# Fitting a helical minibinder to a fungal cupin

How do you cover hydrophobic side chains without stranding the charged groups beside them? That is the problem at this site on an RmlC-like cupin domain-containing protein from Aspergillaceae, where leucines and aromatic rings lie among aspartates, lysines and histidines.

Target sequence: MMSQITSSTPHLFEDDLPESANTERKIFAEWASSVPFEKKADDFQIHNSKDLDTKIVPFLRSLNLLDKGYSLVQIPGPKYAPFHHSKGDAFIIPIEILGNSPSASGKPLQEGKRLYMKVNQEVKIEPKLRLLFILL

Starting binder, 85 residues: MSLDEDDAAIRLFINAFERMFNRLEALEEENREAFREALLQITEERRRRLDEVFEEYGDINEEWRELERRWRRFMRIYARLRRRQ

The structures and effects on binding described here are a prediction model's presumably reasonable guesses, and none is a measurement. Each step mutates the reference, meaning the best binder so far, and is compared with it.

## Step 1: A9V, F13M, R19Y, R46K

Problem: Binder A9 touches target H84, and F13 lies against target H85, K87 and L135. R19 and R46 form salt bridges with target D53 and D67, respectively. What happens when all four change?

Solution: The modelled interface deteriorates sharply, leaving no reliable placement for the binder. Tyrosine cannot replace R19's charge, which may matter, but no mutation is tested alone.

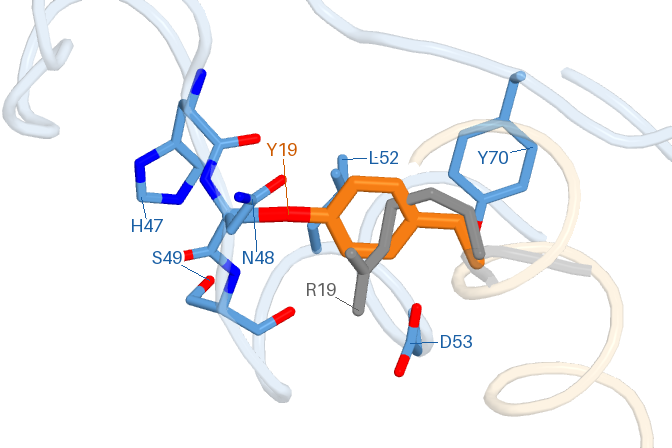
R19Y near target N48, D53 and Y70, with the old side chain gray, the new one orange and target residues blue. In every panel, a dashed line is a polar contact in that particular model; the text follows the consensus of the predictions, so the two can differ.

## Step 2: A8P, E45R

Problem: Binder A8 rests against target F44, while E45 has no lasting partner. What do a proline and a charge reversal do?

Solution: The modelled interface holds about level, so the reference stays. P8 still touches target F44, R45 remains unpaired, and binder R49 gains a hydrogen bond to the backbone of target K87. Proline may be tolerated because it sits near the start of the first helix.

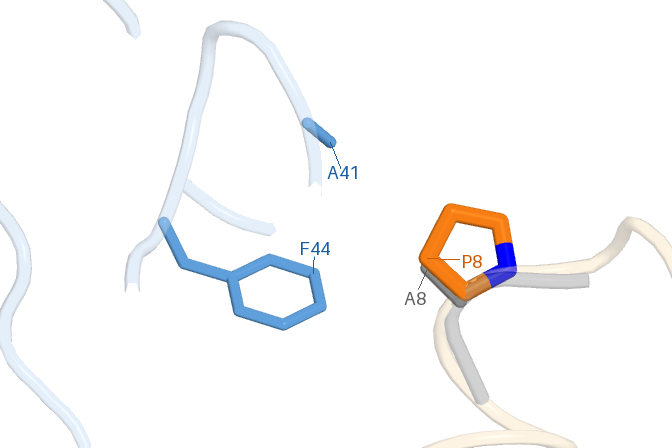
A8P beside target A41 and F44.

## Step 3: R19F, A34V, R49K

Problem: Besides its salt bridge, binder R19 hydrogen-bonds to target N48. A34 grazes target R61, and R49 bonds to the backbone of target L136. How do these replacements fare?

Solution: The modelled interface deteriorates. F19 lies against target I46, N48, Y70 and S71, V34 reaches target L66, and K49 bonds to the target's K87 backbone instead. Arginine's polar links at 19 disappear, as do binder N15's hydrogen bonds to target N48 and S71. The added packing probably cannot repay those losses.

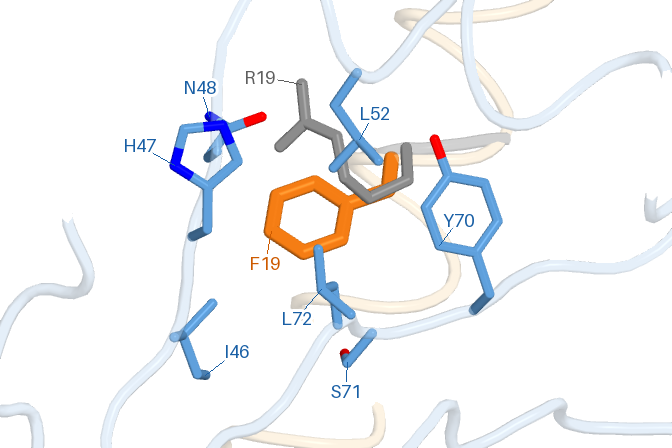
R19F among target I46, N48, Y70 and S71.

## Step 4: L12M, R19V, R23H, I42L

Problem: Binder L12 nestles against target F83 and F133, R19 pairs with target D53, and I42 touches target D67. R23 hydrogen-bonds to target Y70 and the backbone of L66 and K68. Can other side chains do these jobs?

Solution: The modelled interface deteriorates severely, with no dependable arrangement. Valine and histidine lack arginine's reach, a plausible but unisolated cause.

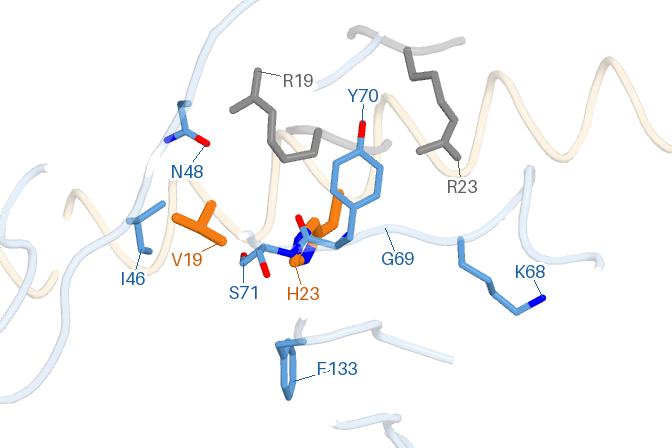
R23H and R19V near target N48, K68 and Y70, with the variant overlaid on the earlier pose.

## Step 5: D6G, A9I, R19Y, R46N

Problem: Binder D6 and A9 both touch target H84, while R19 and R46 pair with target D53 and D67. What follows from making this set neutral?

Solution: Again the modelled interface deteriorates greatly, and the binder's position is uncertain. Neither replacement for arginine can form a salt bridge, which may contribute.

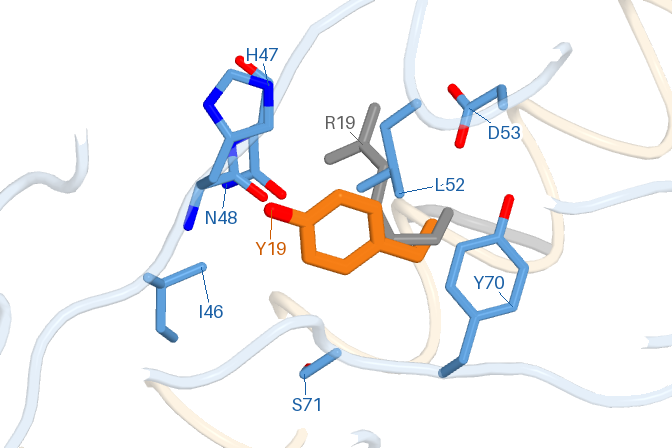
R19Y near target N48, D53 and Y70, with the variant superimposed on the earlier pose.

## Step 6: F13M, N15D, Q41R

Problem: Binder F13 covers target H85, K87 and L135. N15 hydrogen-bonds to target N48 and S71, and Q41 to target N64 and the L66 backbone. What if methionine and new charges move in?

Solution: No trustworthy complex emerges, and the modelled interface deteriorates badly. Aspartate lacks asparagine's side-chain hydrogen-bond donor, one possible explanation.

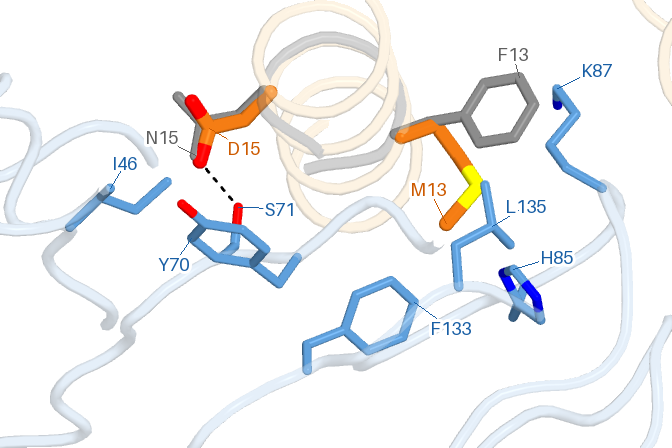
N15D and F13M with target S71, H85, K87 and L135.

## Step 7: F13S, E37H

Problem: Binder F13 spreads its ring over target H85, K87 and L135, and E37, in the second helix, forms a salt bridge with target R61. How do serine and histidine compare?

Solution: The modelled interface deteriorates markedly. S13 only brushes target K87, and H37 finds no stable partner. Losing both hydrophobic cover and a charge pair likely accounts for it.

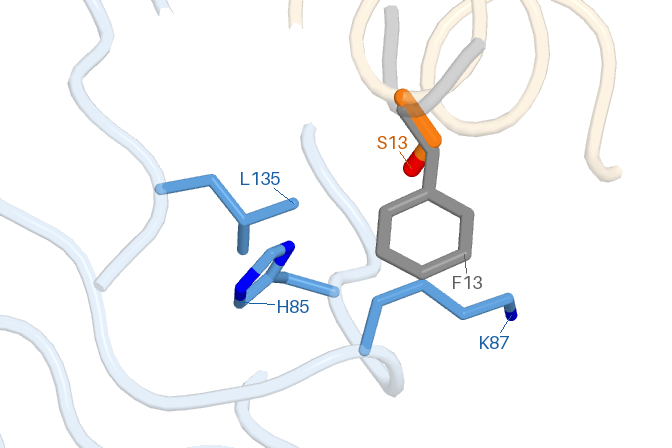
F13S near target H85, K87 and L135.

## Step 8: E37I, E56F

Problem: Binder E37 and E56 pair with target R61 and K87, respectively. Can hydrophobic residues stand in?

Solution: The modelled interface deteriorates steeply, without a credible pose. Neither substitute can balance a positive charge, the likeliest reason.

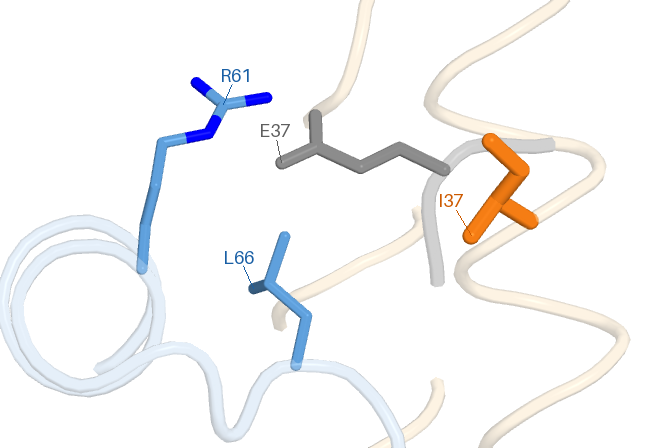
E37I beside target R61 and L66, with the variant placed on the earlier pose.

## Step 9: M20F, A38H, Q41R, R49M

Problem: Binder M20 lies along the target's D67–G69 loop, A38 touches target L66, and Q41 and R49 hydrogen-bond to target N64 and L136, respectively. How does this region take the changes?

Solution: The modelled interface deteriorates heavily. F20 and H38 touch only target D67, R41 and M49 make little or no contact, and binder R23 loses its bond to the target's K68 backbone. The rings may crowd the loop.

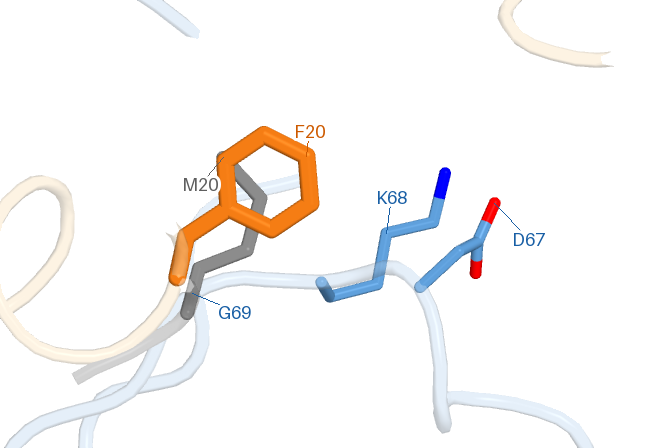
M20F against target D67, K68 and G69.

## Step 10: A9E, F17Y, N61S

Problem: Binder A9 touches target H84, F17 touches target L135, and N61 has no regular contact. What do these polar replacements bring?

Solution: The modelled interface improves, and all three mutations enter the reference. E9 hydrogen-bonds to target H84 and S86, including the serine's backbone. Y17 keeps its predecessor's contact, and S61 stays free. Although binder L12 and Q41 each give up hydrogen bonding, glutamate's reach to the target's histidine loop plausibly compensates. Its contribution is not isolated.

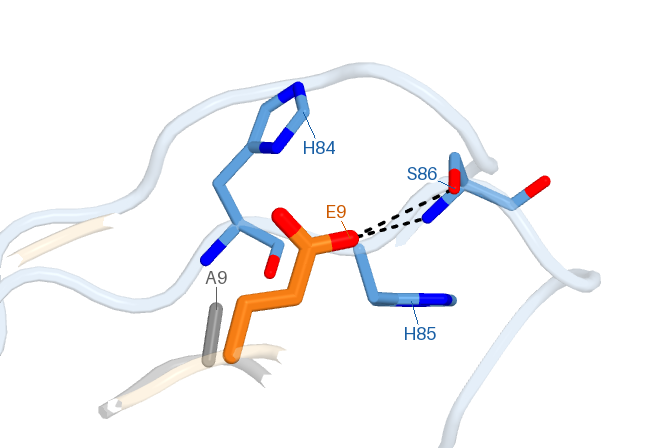
A9E beside target H84, H85 and S86.

## Step 11: L12Y, L27P, Y57M

Problem: Binder L12 meets target F83 and F133, L27 meets target V57, and Y57 hydrogen-bonds to target K87. Is there room for different shapes?

Solution: The modelled interface deteriorates drastically, and the docking is unresolved. Tyrosine may be too large at 12, and proline may distort the first helix.

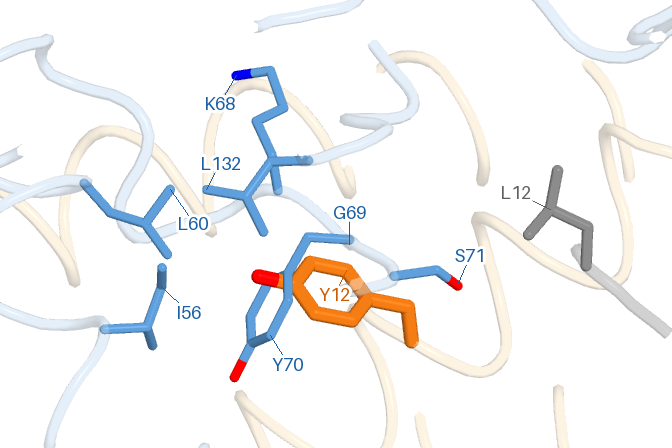
L12Y near target G69, Y70 and S71, with the variant mapped onto the earlier pose.

## Step 12: F13R, Y17F, A38R

Problem: Binder F13 and Y17 share target L135, and A38 sits against target L66. What comes of adding arginines and removing a hydroxyl?

Solution: By a wide margin, the modelled interface deteriorates. R13 hydrogen-bonds to target S86 but abandons the old packing, F17 loses contact, and R38 merely skims target L66. Long, charged side chains probably suit these hydrophobic spots poorly.

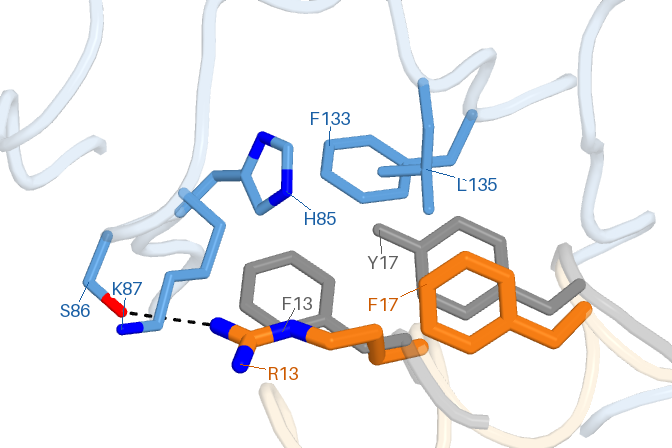
F13R and Y17F around target S86, K87 and L135.

## Step 13: E5D, A26L, E37R

Problem: Binder E5 and A26 lightly touch target P82 and T54, respectively, while E37 pairs with target R61. What effect does this trio have?

Solution: The modelled interface deteriorates substantially. L26 reaches target D53, but D5 and R37 have no partners, and binder M20 leaves the target's D67–G69 loop. Repulsion from target R61 could contribute, though histidine and isoleucine at 37 also accompany large declines, pointing to the missing negative charge.

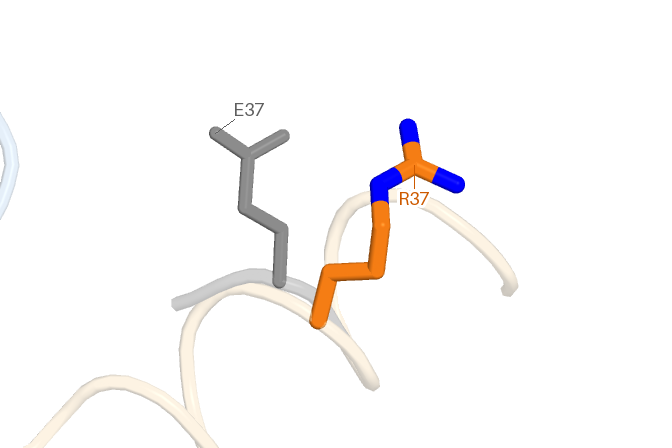
E37R, with the old binder overlaid on the new pose and no target residue near enough to draw.

## Step 14: E9Q, M20V, L24Y, Y57D

Problem: Binder E9 bonds to target H84 and S86, M20 lines the target's D67–G69 loop, L24 grazes target L66, and Y57 bonds to target K87. How does the complex respond?

Solution: The modelled interface deteriorates strongly, giving no convincing placement. Shortening M20 might leave a gap, but the cause cannot be separated out.

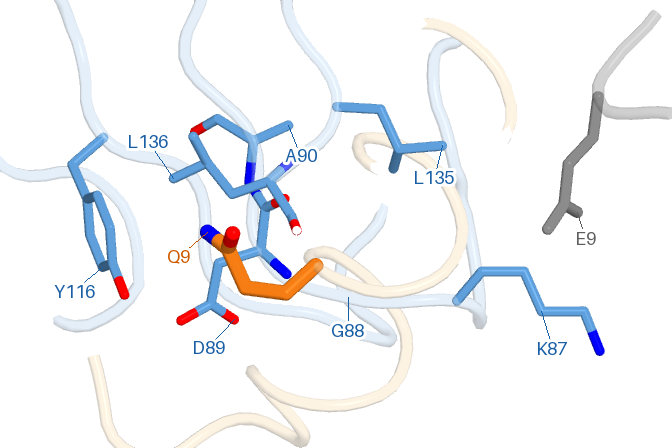
E9Q near target K87, G88 and L135, with the variant set onto the earlier pose.

## Step 15: D4V, E45R

Problem: Neither binder D4 nor E45 keeps in contact with the target. Does replacing them matter?

Solution: The modelled interface improves, and the reference takes both mutations. Neither new residue touches the target consistently, while binder L12 gains target F44 and R23 stops leaning on target Y70. These contacts do not readily explain the gain.

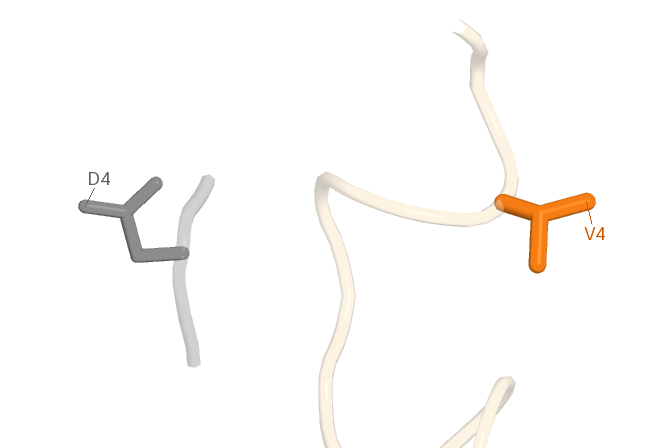
D4V, with the old binder superimposed on the new pose and no target residue within drawing range.

## Step 16: M1G, F13M, A26V, Q41R

Problem: Binder M1 is free, F13 touches target H85, K87 and L135, and A26 grazes target T54. Q41 meets target N64 and D67 and bonds to the L66 backbone. What does this combination do?

Solution: The modelled interface improves, and all four mutations are kept. G1 stays free, M13 retains target H85, V26 brushes target D53 and T54, and R41 bonds to the target's N64 backbone. Binder L27 also reaches target L66. No single cause stands out. F13M and Q41R both appeared in step 6, casting suspicion on N15D there, although the reference has since changed.

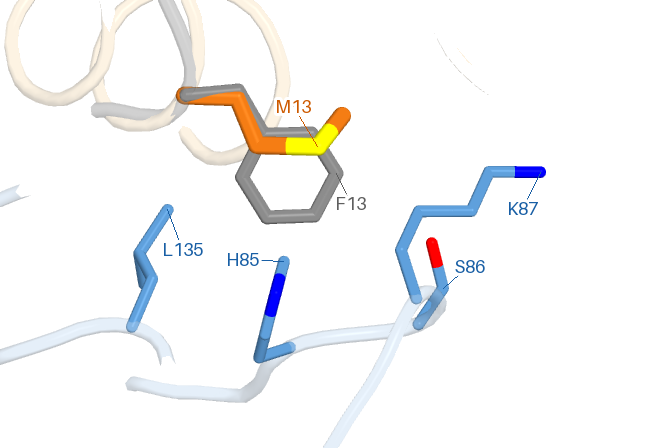
F13M near target H85, K87 and L135.

## What the target wants

The best design comes from step 16, and its modelled interface is confident and far better than the starting one. It carries M1G, D4V, A9E, F13M, F17Y, A26V, Q41R, E45R and N61S.

Final binder: GSLVEDDAEIRLMINAYERMFNRLEVLEEENREAFREALLRITERRRRRLDEVFEEYGDISEEWRELERRWRRFMRIYARLRRRQ

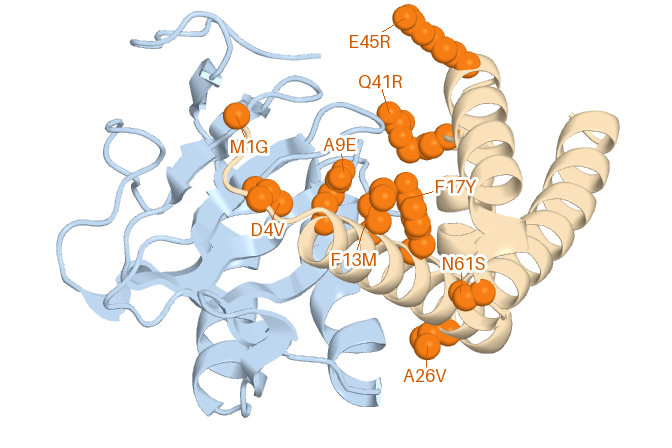
The final complex, with the target pale blue, the binder pale orange and side chains that differ from the start as orange spheres.

The predictions favor a first helix with a hydrophobic face: leucine at 12 against target F44, F83 and F133, phenylalanine or methionine at 13, small A16 and aromatic Y17 over target L135, and flexible M20 along the target's D67–G69 loop.

Around that face, they favor matched polar partners. Binder E9 serves target H84 and S86, N15 serves target N48 and S71, and R23 reaches the target's L66 and K68 backbone. Arginines at 19 and 46 pair with target D53 and D67, and glutamates at 37 and 56 with target R61 and K87.

Because the mutations come in groups, the warnings are inferences. The predictions argue against removing those salt bridges, especially at binder positions 19 and 37, and against serine or arginine at 13, aspartate at 15, bulky residues at 20 or 38, and proline at 27.